# A two-helix minibinder against a DUF3572 protein

The starting design is a 65-residue minibinder that lays two helices across a largely helical face of its target, a DUF3572 domain-containing protein from Alphaproteobacteria.

Target sequence: MTPHSAEIFALEALAWMAQDEDVLSLFLNASGSSVADLKAQAQSSEFLLAVLDFILLEDQWVLDCAEACHCDPNMIGLARQALPGGAIVHWT

Starting design: SRLERARRFFRNAAQALIAAIVNVVDSSFESGNYSREEARRLKSILDSALAEYRLAVRVLRRAEQ

Structure prediction before any mutation:
């Protein structure tokens, strides 16, 4: 998956958050983001990473998002890895 | 060119989708006067914007081939 395809998918996932669940309110509260931040940053990789990370906290959210986006549930994790800056840091 | 038109369509559709998302979020955060009818209207607009976004992505991918 290319970074551009990951950005395309992540915006669809954000749209799902806004339509089908109160998940978006929970996300904005947990991340400390405002509506103005959403408007300004909805295509930034940092914001889209945070969206996908939040969905990944709950298996049911992953399944519901994948159904709404007509994709394999693994797509959410693959997109998160492919986003610019999405490489996982790990060893210390 | 066809690719440039497809890229413009994609950018416009993405911006319209973002605007529709913001409107749904704005209405849920603004007040206790938020009506279920207004919520349904804004979500219907969001659904239409999402359909256009998906179309724009398909057009773009075809133009890139």

Binder helix 1 presents a hydrophobic stripe, running from F10, beside target H4 and I8, through L17, I18, I21, V22 and V25 to F29, beside target S25 and L28. Helix 2 lies alongside, with L46, L50, Y53, R54 and V57 following the target helix that bears Q19, A15, E12 and I8. All structures here are computed, so every effect on binding is a prediction rather than a measurement.

## Helix 2, from target Q19 to target I8

Trial 1 makes the substitution K43Y in the starting design, which is the current lead. This helix 2 lysine only grazes target Q19. Does the variant bind the target more tightly?

Result: No, predicted binding is essentially unchanged, and the lysine stays. The tyrosine rests against target Q19 and binder L17 reaches target A15, but binder I21 loses target L38. These small shifts may cancel.

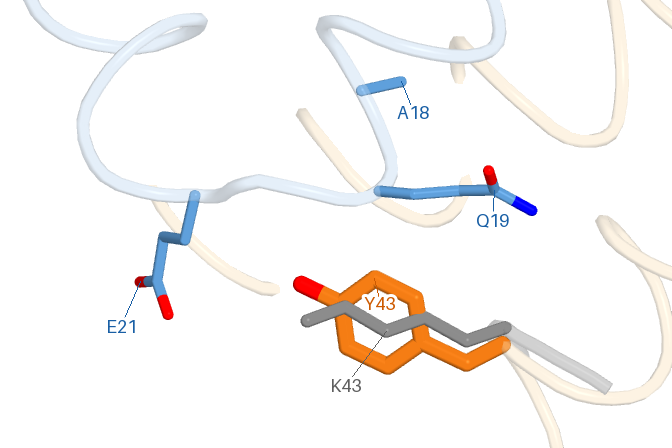
K43Y beside target A18, Q19 and E21, with the old side chain gray, the new one orange and target residues blue. The close-ups each come from a single predicted structure, whose polar contacts are dashed; a bond that most other predictions lack is treated as absent in the text.

Trial 2 is Y53D. This helix 2 tyrosine lies against target I8, L11 and E12 and hydrogen-bonds to the backbone of I8. Does the variant show enhanced affinity over the current lead?

Result: No, predicted affinity is greatly diminished, and Y53 is kept. The variant cannot be placed reliably on the target. A short, charged aspartate probably leaves the hydrophobic surface uncovered, and it may also repel target E12.

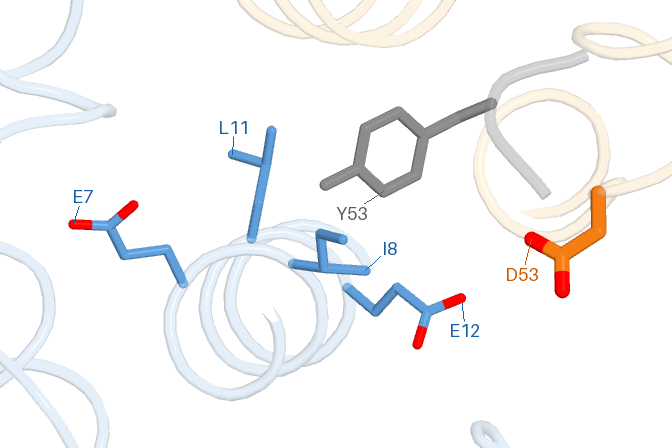
Y53D laid onto the earlier design's pose, near target E7, I8, L11 and E12.

Trial 3, R54H, replaces the neighbouring arginine, which forms a salt bridge with target E12. Would leaving this variant out mean missing a better binder?

Result: No, modelled binding declines, so it is dropped. Histidine still touches target E12, with a hydrogen bond in place of the salt bridge. Its shorter, stiffer side chain may fit this spot less well.

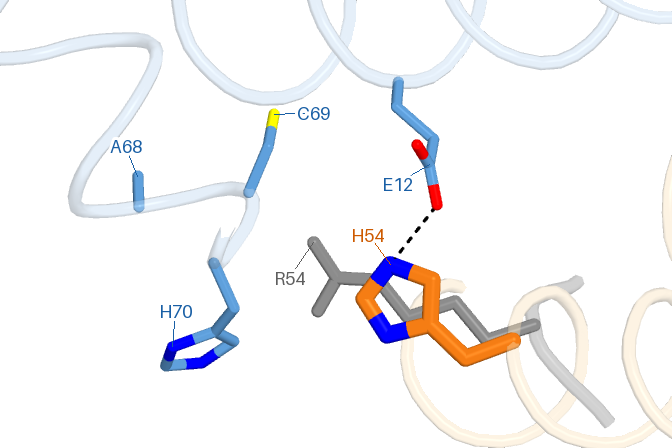
R54H with target E12, A68, C69 and H70.

Trial 4 tries R54K at the same partner of target E12. Would this be a stronger or a weaker candidate?

Result: Neither; it is predicted to be equivalent, and arginine stays. Lysine hardly reaches target E12, while binder F29 gains target V35 and binder I21 loses target L38. Since the salt bridge can go without clear cost, its loss alone is unlikely to explain the histidine result.

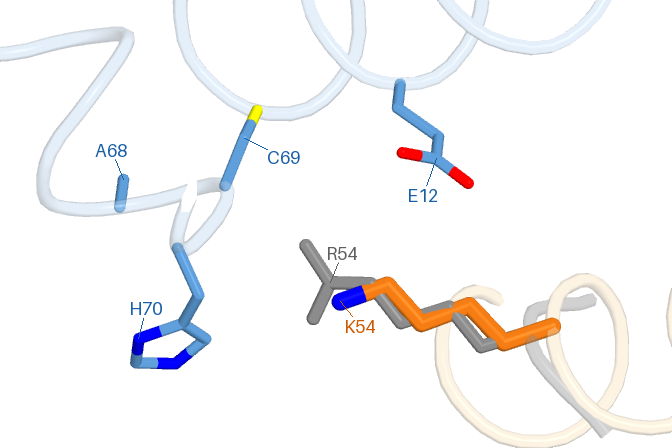
R54K with target E12, A68, C69 and H70.

## The hydrophobic centre and its margins

Trial 5 makes I21W in helix 1, where the isoleucine sits among target L14, A15, A18 and L38. What does this do to binding?

Result: It weakens predicted binding severely, and I21 is retained. No dependable bound arrangement emerges. Both side chains are hydrophobic, so the likely problem is size: an indole ring needs more room than this recess appears to offer.

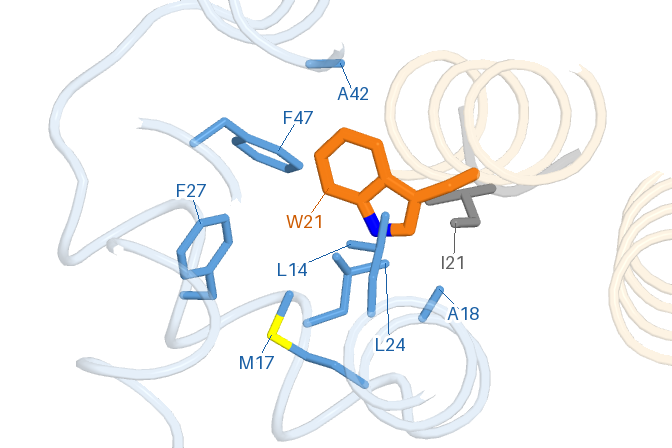
I21W among target L14, M17, A18, L24, F27, A42 and F47.

Trial 6 is D47Y, at a helix 2 aspartate that just brushes target Q19. In what direction, if any, would it move binding?

Result: Computed binding stays put, and so does the lead. The tyrosine makes equally scant contact with target Q19, which suggests that its ring finds little to cover. Binder L17 gains target A15 and binder V25 gains target L38, without evident benefit.

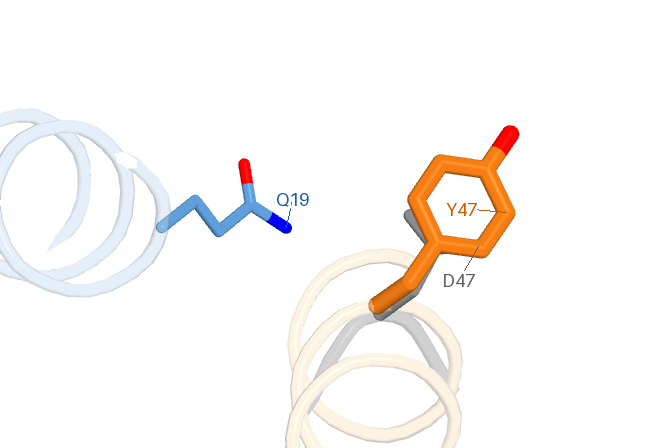
D47Y beside target Q19.

Trial 7 makes F29V near the end of helix 1, where the ring leans on target S25 and L28. Does this variant bind more tightly than the current lead?

Result: Yes, it is predicted to bind more tightly, and F29V is carried forward. The valine only skims target V35, but binder V25 now meets target L38. A smaller residue may let the helix settle more comfortably. That is an inference, and the same V25 contact brings no gain with D47Y.

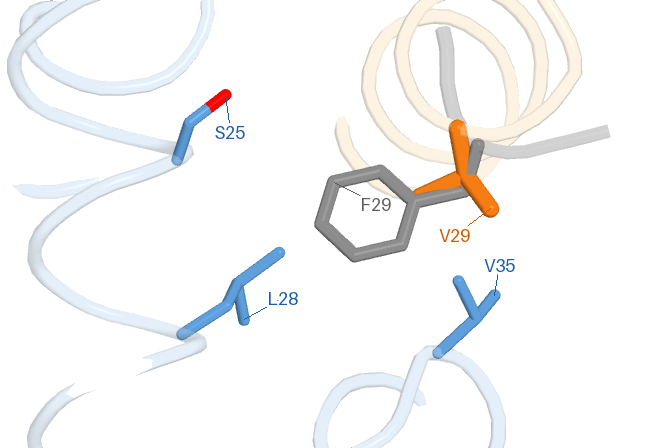
F29V with target S25, L28 and V35.

Trial 8 adds F9R, at a helix 1 position with no lasting target contact. Is affinity enhanced over the current lead?

Result: Yes, predicted affinity is enhanced, and F9R joins the lead. The arginine has no steady target partner either. Binder V29 settles against target V35, while binder I21 loses target A18 and binder K43 stops resting on target E21. These contacts do not explain the gain, though a charged residue may suit an exposed position better than an aromatic one.

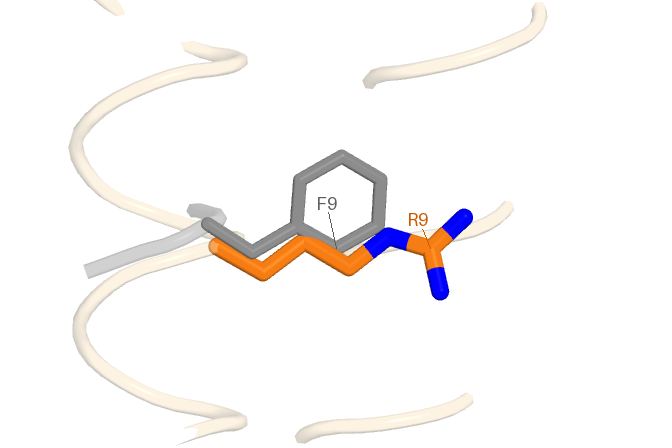
F9R, with no target residue close enough to be drawn.

Trial 9 is V25K. In the current lead, this helix 1 valine nestles against target A18, L24 and L38. Would passing over the variant mean missing a better binder?

Result: No, predicted binding declines sharply, and V25 stays. The lysine stretches along target L24, L28 and V35 and hydrogen-bonds to target S25. Binder L17 gains target A15, binder I21 and L46 gain target A18, and binder V29 loses target V35. The added contacts probably cannot repay the cost of putting a charge into a hydrophobic patch.

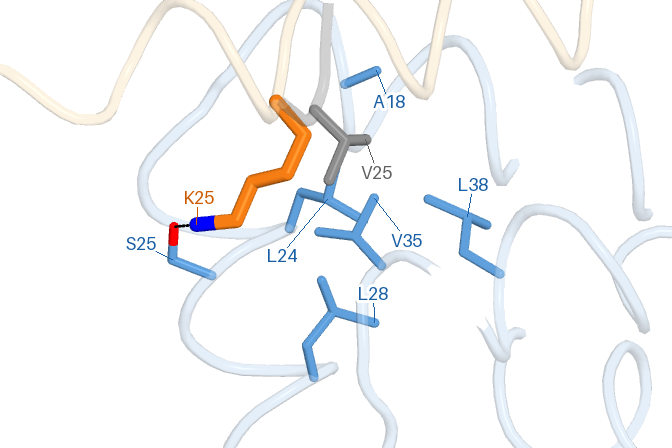
V25K among target A18, L24, S25, L28, V35 and L38.

Trial 10, Y53I, returns to the helix 2 tyrosine that covers target I8, L11 and E12 and bonds to the I8 backbone. Is this a stronger or a weaker candidate?

Result: Far weaker, the prediction suggests, so the tyrosine remains. As with aspartate, no convincing complex forms. Hydrophobicity alone seems insufficient here. The ring's reach, its flat face or its hydroxyl may matter, and these substitutions do not separate them.

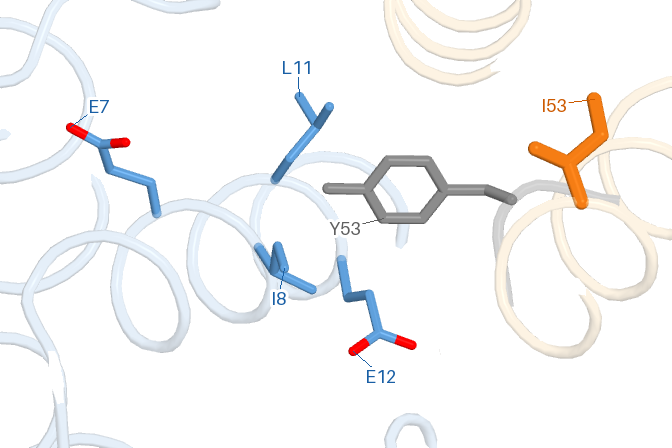
Y53I laid onto the earlier design's pose, near target E7, I8, L11 and E12.

## Around target Q19 and along helix 1

Trial 11 makes L46E, at a helix 2 leucine that rests on target Q19. What does it do to binding?

Result: It strengthens predicted binding, and L46E is carried forward. The glutamate lies against target A15 and Q19 and hydrogen-bonds to Q19. Binder V24 and K43 also close onto that glutamine, K43 adding a backbone hydrogen bond, while binder V22 loses target L38 and binder L50 loses target A15. Glutamate plausibly suits the site because its methylenes can pack while its carboxylate accepts a hydrogen bond from the amide.

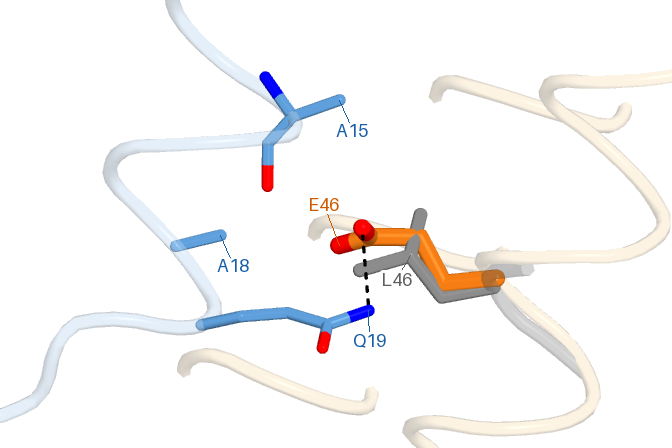
L46E with target A15, A18 and Q19.

Trial 12 is F10M, early in helix 1, where the ring sits against target H4 and I8. Which way, if any, would binding move?

Result: Steeply downward in the prediction, so F10 is kept. The methionine touches target I8 and E12, and the binder adopts a different pose. The rigid ring may fix this end of the helix in a way that a flexible chain cannot.

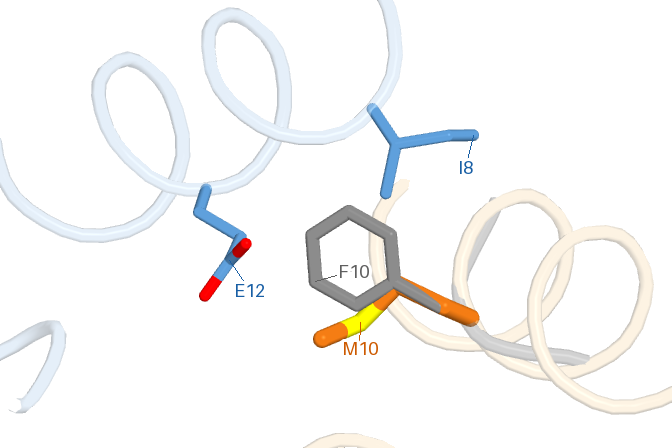
F10M near target I8 and E12, with the old binder laid onto the new pose.

Trial 13, E46F, replaces the helix 2 glutamate that touches target A15 and Q19 and hydrogen-bonds to the latter. Does the variant bind more tightly than the current lead?

Result: No, modelled binding is weaker, and E46 stays. The ring touches the same residues but cannot make the hydrogen bond. Binder K43 loses its backbone bond to target Q19 and binder V24 leaves target A18 and Q19, although binder L17 and V22 gain target A15 and L38, respectively. With leucine and phenylalanine both behind glutamate, the polar network around target Q19 seems worth more than hydrophobic bulk.

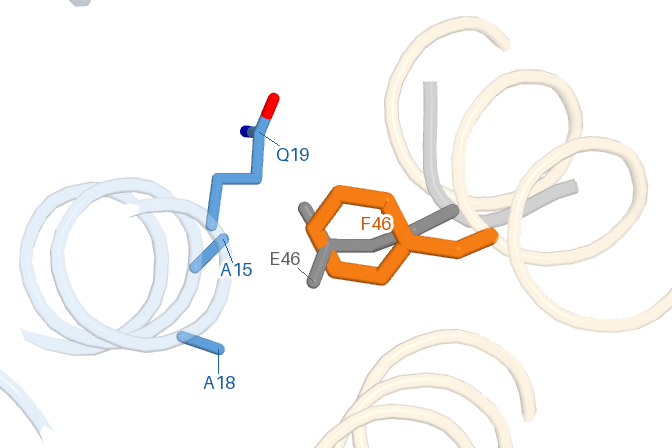
E46F with target A15, A18 and Q19.

Trial 14 makes D47S in helix 2, where the aspartate now hydrogen-bonds to target Q19. Does the variant show enhanced affinity?

Result: No, expected affinity is comparable, and D47 remains. Serine preserves the hydrogen bond, though binder V24 loses touch with target Q19. Since tyrosine is also tolerated in an earlier lead, this position appears undemanding.

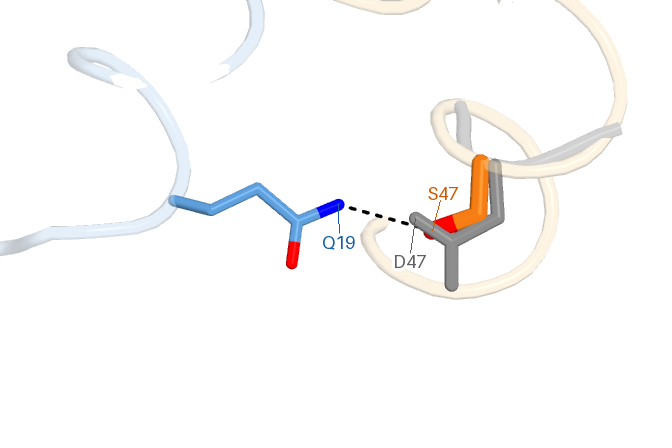
D47S beside target Q19.

Trial 15 is V25D, again at the helix 1 valine against target A18, L24 and L38. Would setting it aside mean missing a better binder?

Result: No, computed binding falls a long way, and the valine is retained. The variant finds no reliable placement. Both a positive and a negative residue fare badly here, which points to the cost of removing water from a charge among nonpolar neighbours.

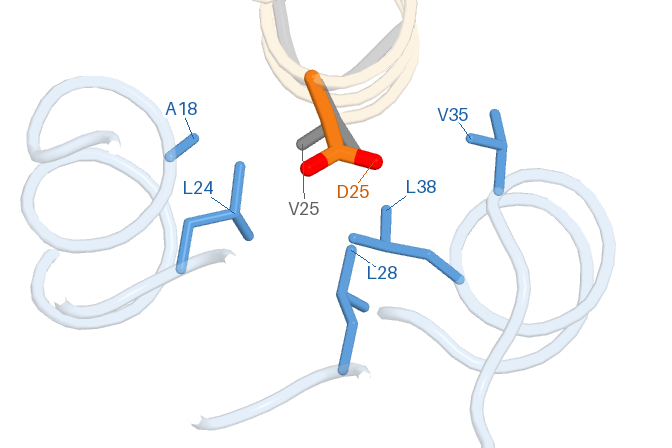
V25D laid onto the earlier design's pose, among target A18, L24, L28, V35 and L38.

Trial 16 repeats K43Y in the current lead. This helix 2 lysine now lies against target Q19, makes a backbone hydrogen bond with it and forms a salt bridge with target E21. Would the variant be a stronger or a weaker candidate?

Result: Neither; predicted binding seems equivalent, and K43 stays. Tyrosine keeps both interactions with target Q19 and offers target E21 a hydrogen bond instead. The positive charge appears dispensable in both backgrounds.

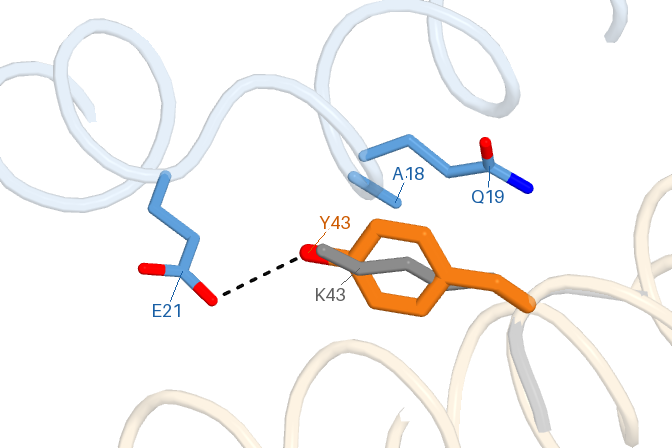
K43Y with target A18, Q19 and E21.

Trial 17 makes V24Q, at a helix 1 valine touching target A18 and Q19. What does this substitution do to binding?

Result: It greatly weakens predicted binding, and V24 is kept. The glutamine holds no steady target contact, and the binder sits differently. A longer, polar side chain probably cannot fit where the compact valine lies close to the target helix.

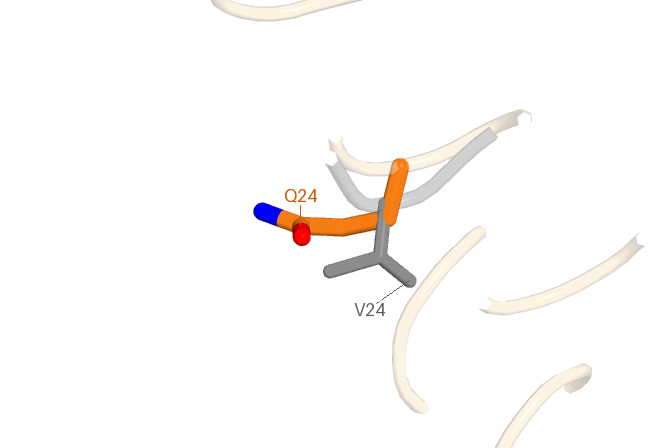
V24Q with the old binder laid onto the new pose and no target residue close enough to be drawn.

## The whole interface

The best design carries F9R/F29V/L46E. It is predicted to bind far better than the start, and its interface is modelled with confidence.

Final design: SRLERARRRFRNAAQALIAAIVNVVDSSVESGNYSREEARRLKSIEDSALAEYRLAVRVLRRAEQ

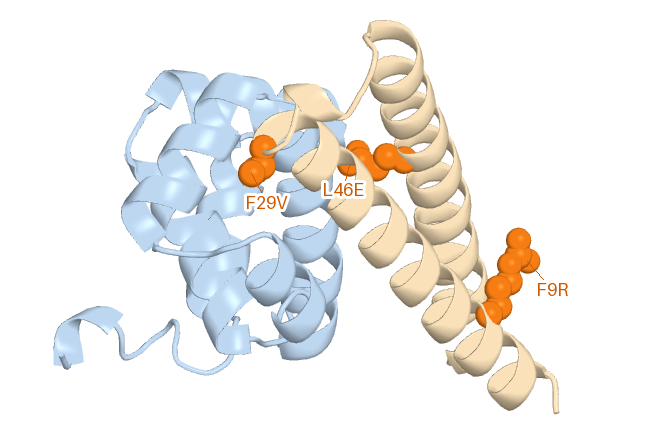
The final complex, with the target pale blue, the binder pale orange and the F9R/F29V/L46E side chains as orange spheres.

What does this target want from a binder? The predictions favor aromatic residues around target I8: binder F10 beside target H4, and binder Y53 across target L11 and E12, with its hydrogen bond to the I8 backbone. In the centre they favor compact hydrophobic residues, binder I21, V24 and V25, over the patch that includes target L14, A15, A18, L24 and L38. Beside target Q19 they favor a glutamate at binder position 46, able both to pack and to hydrogen-bond.

At the binder's margins, the predictions prefer valine to phenylalanine at 29 and arginine to phenylalanine at 9. Positions 43 and 47 tolerate the alternatives tried, and 54 does better with arginine or lysine than with histidine. They argue against tryptophan's bulk at 21, glutamine at 24, either charge at 25, a purely hydrophobic residue at 46, and giving up the ring at 10 or 53.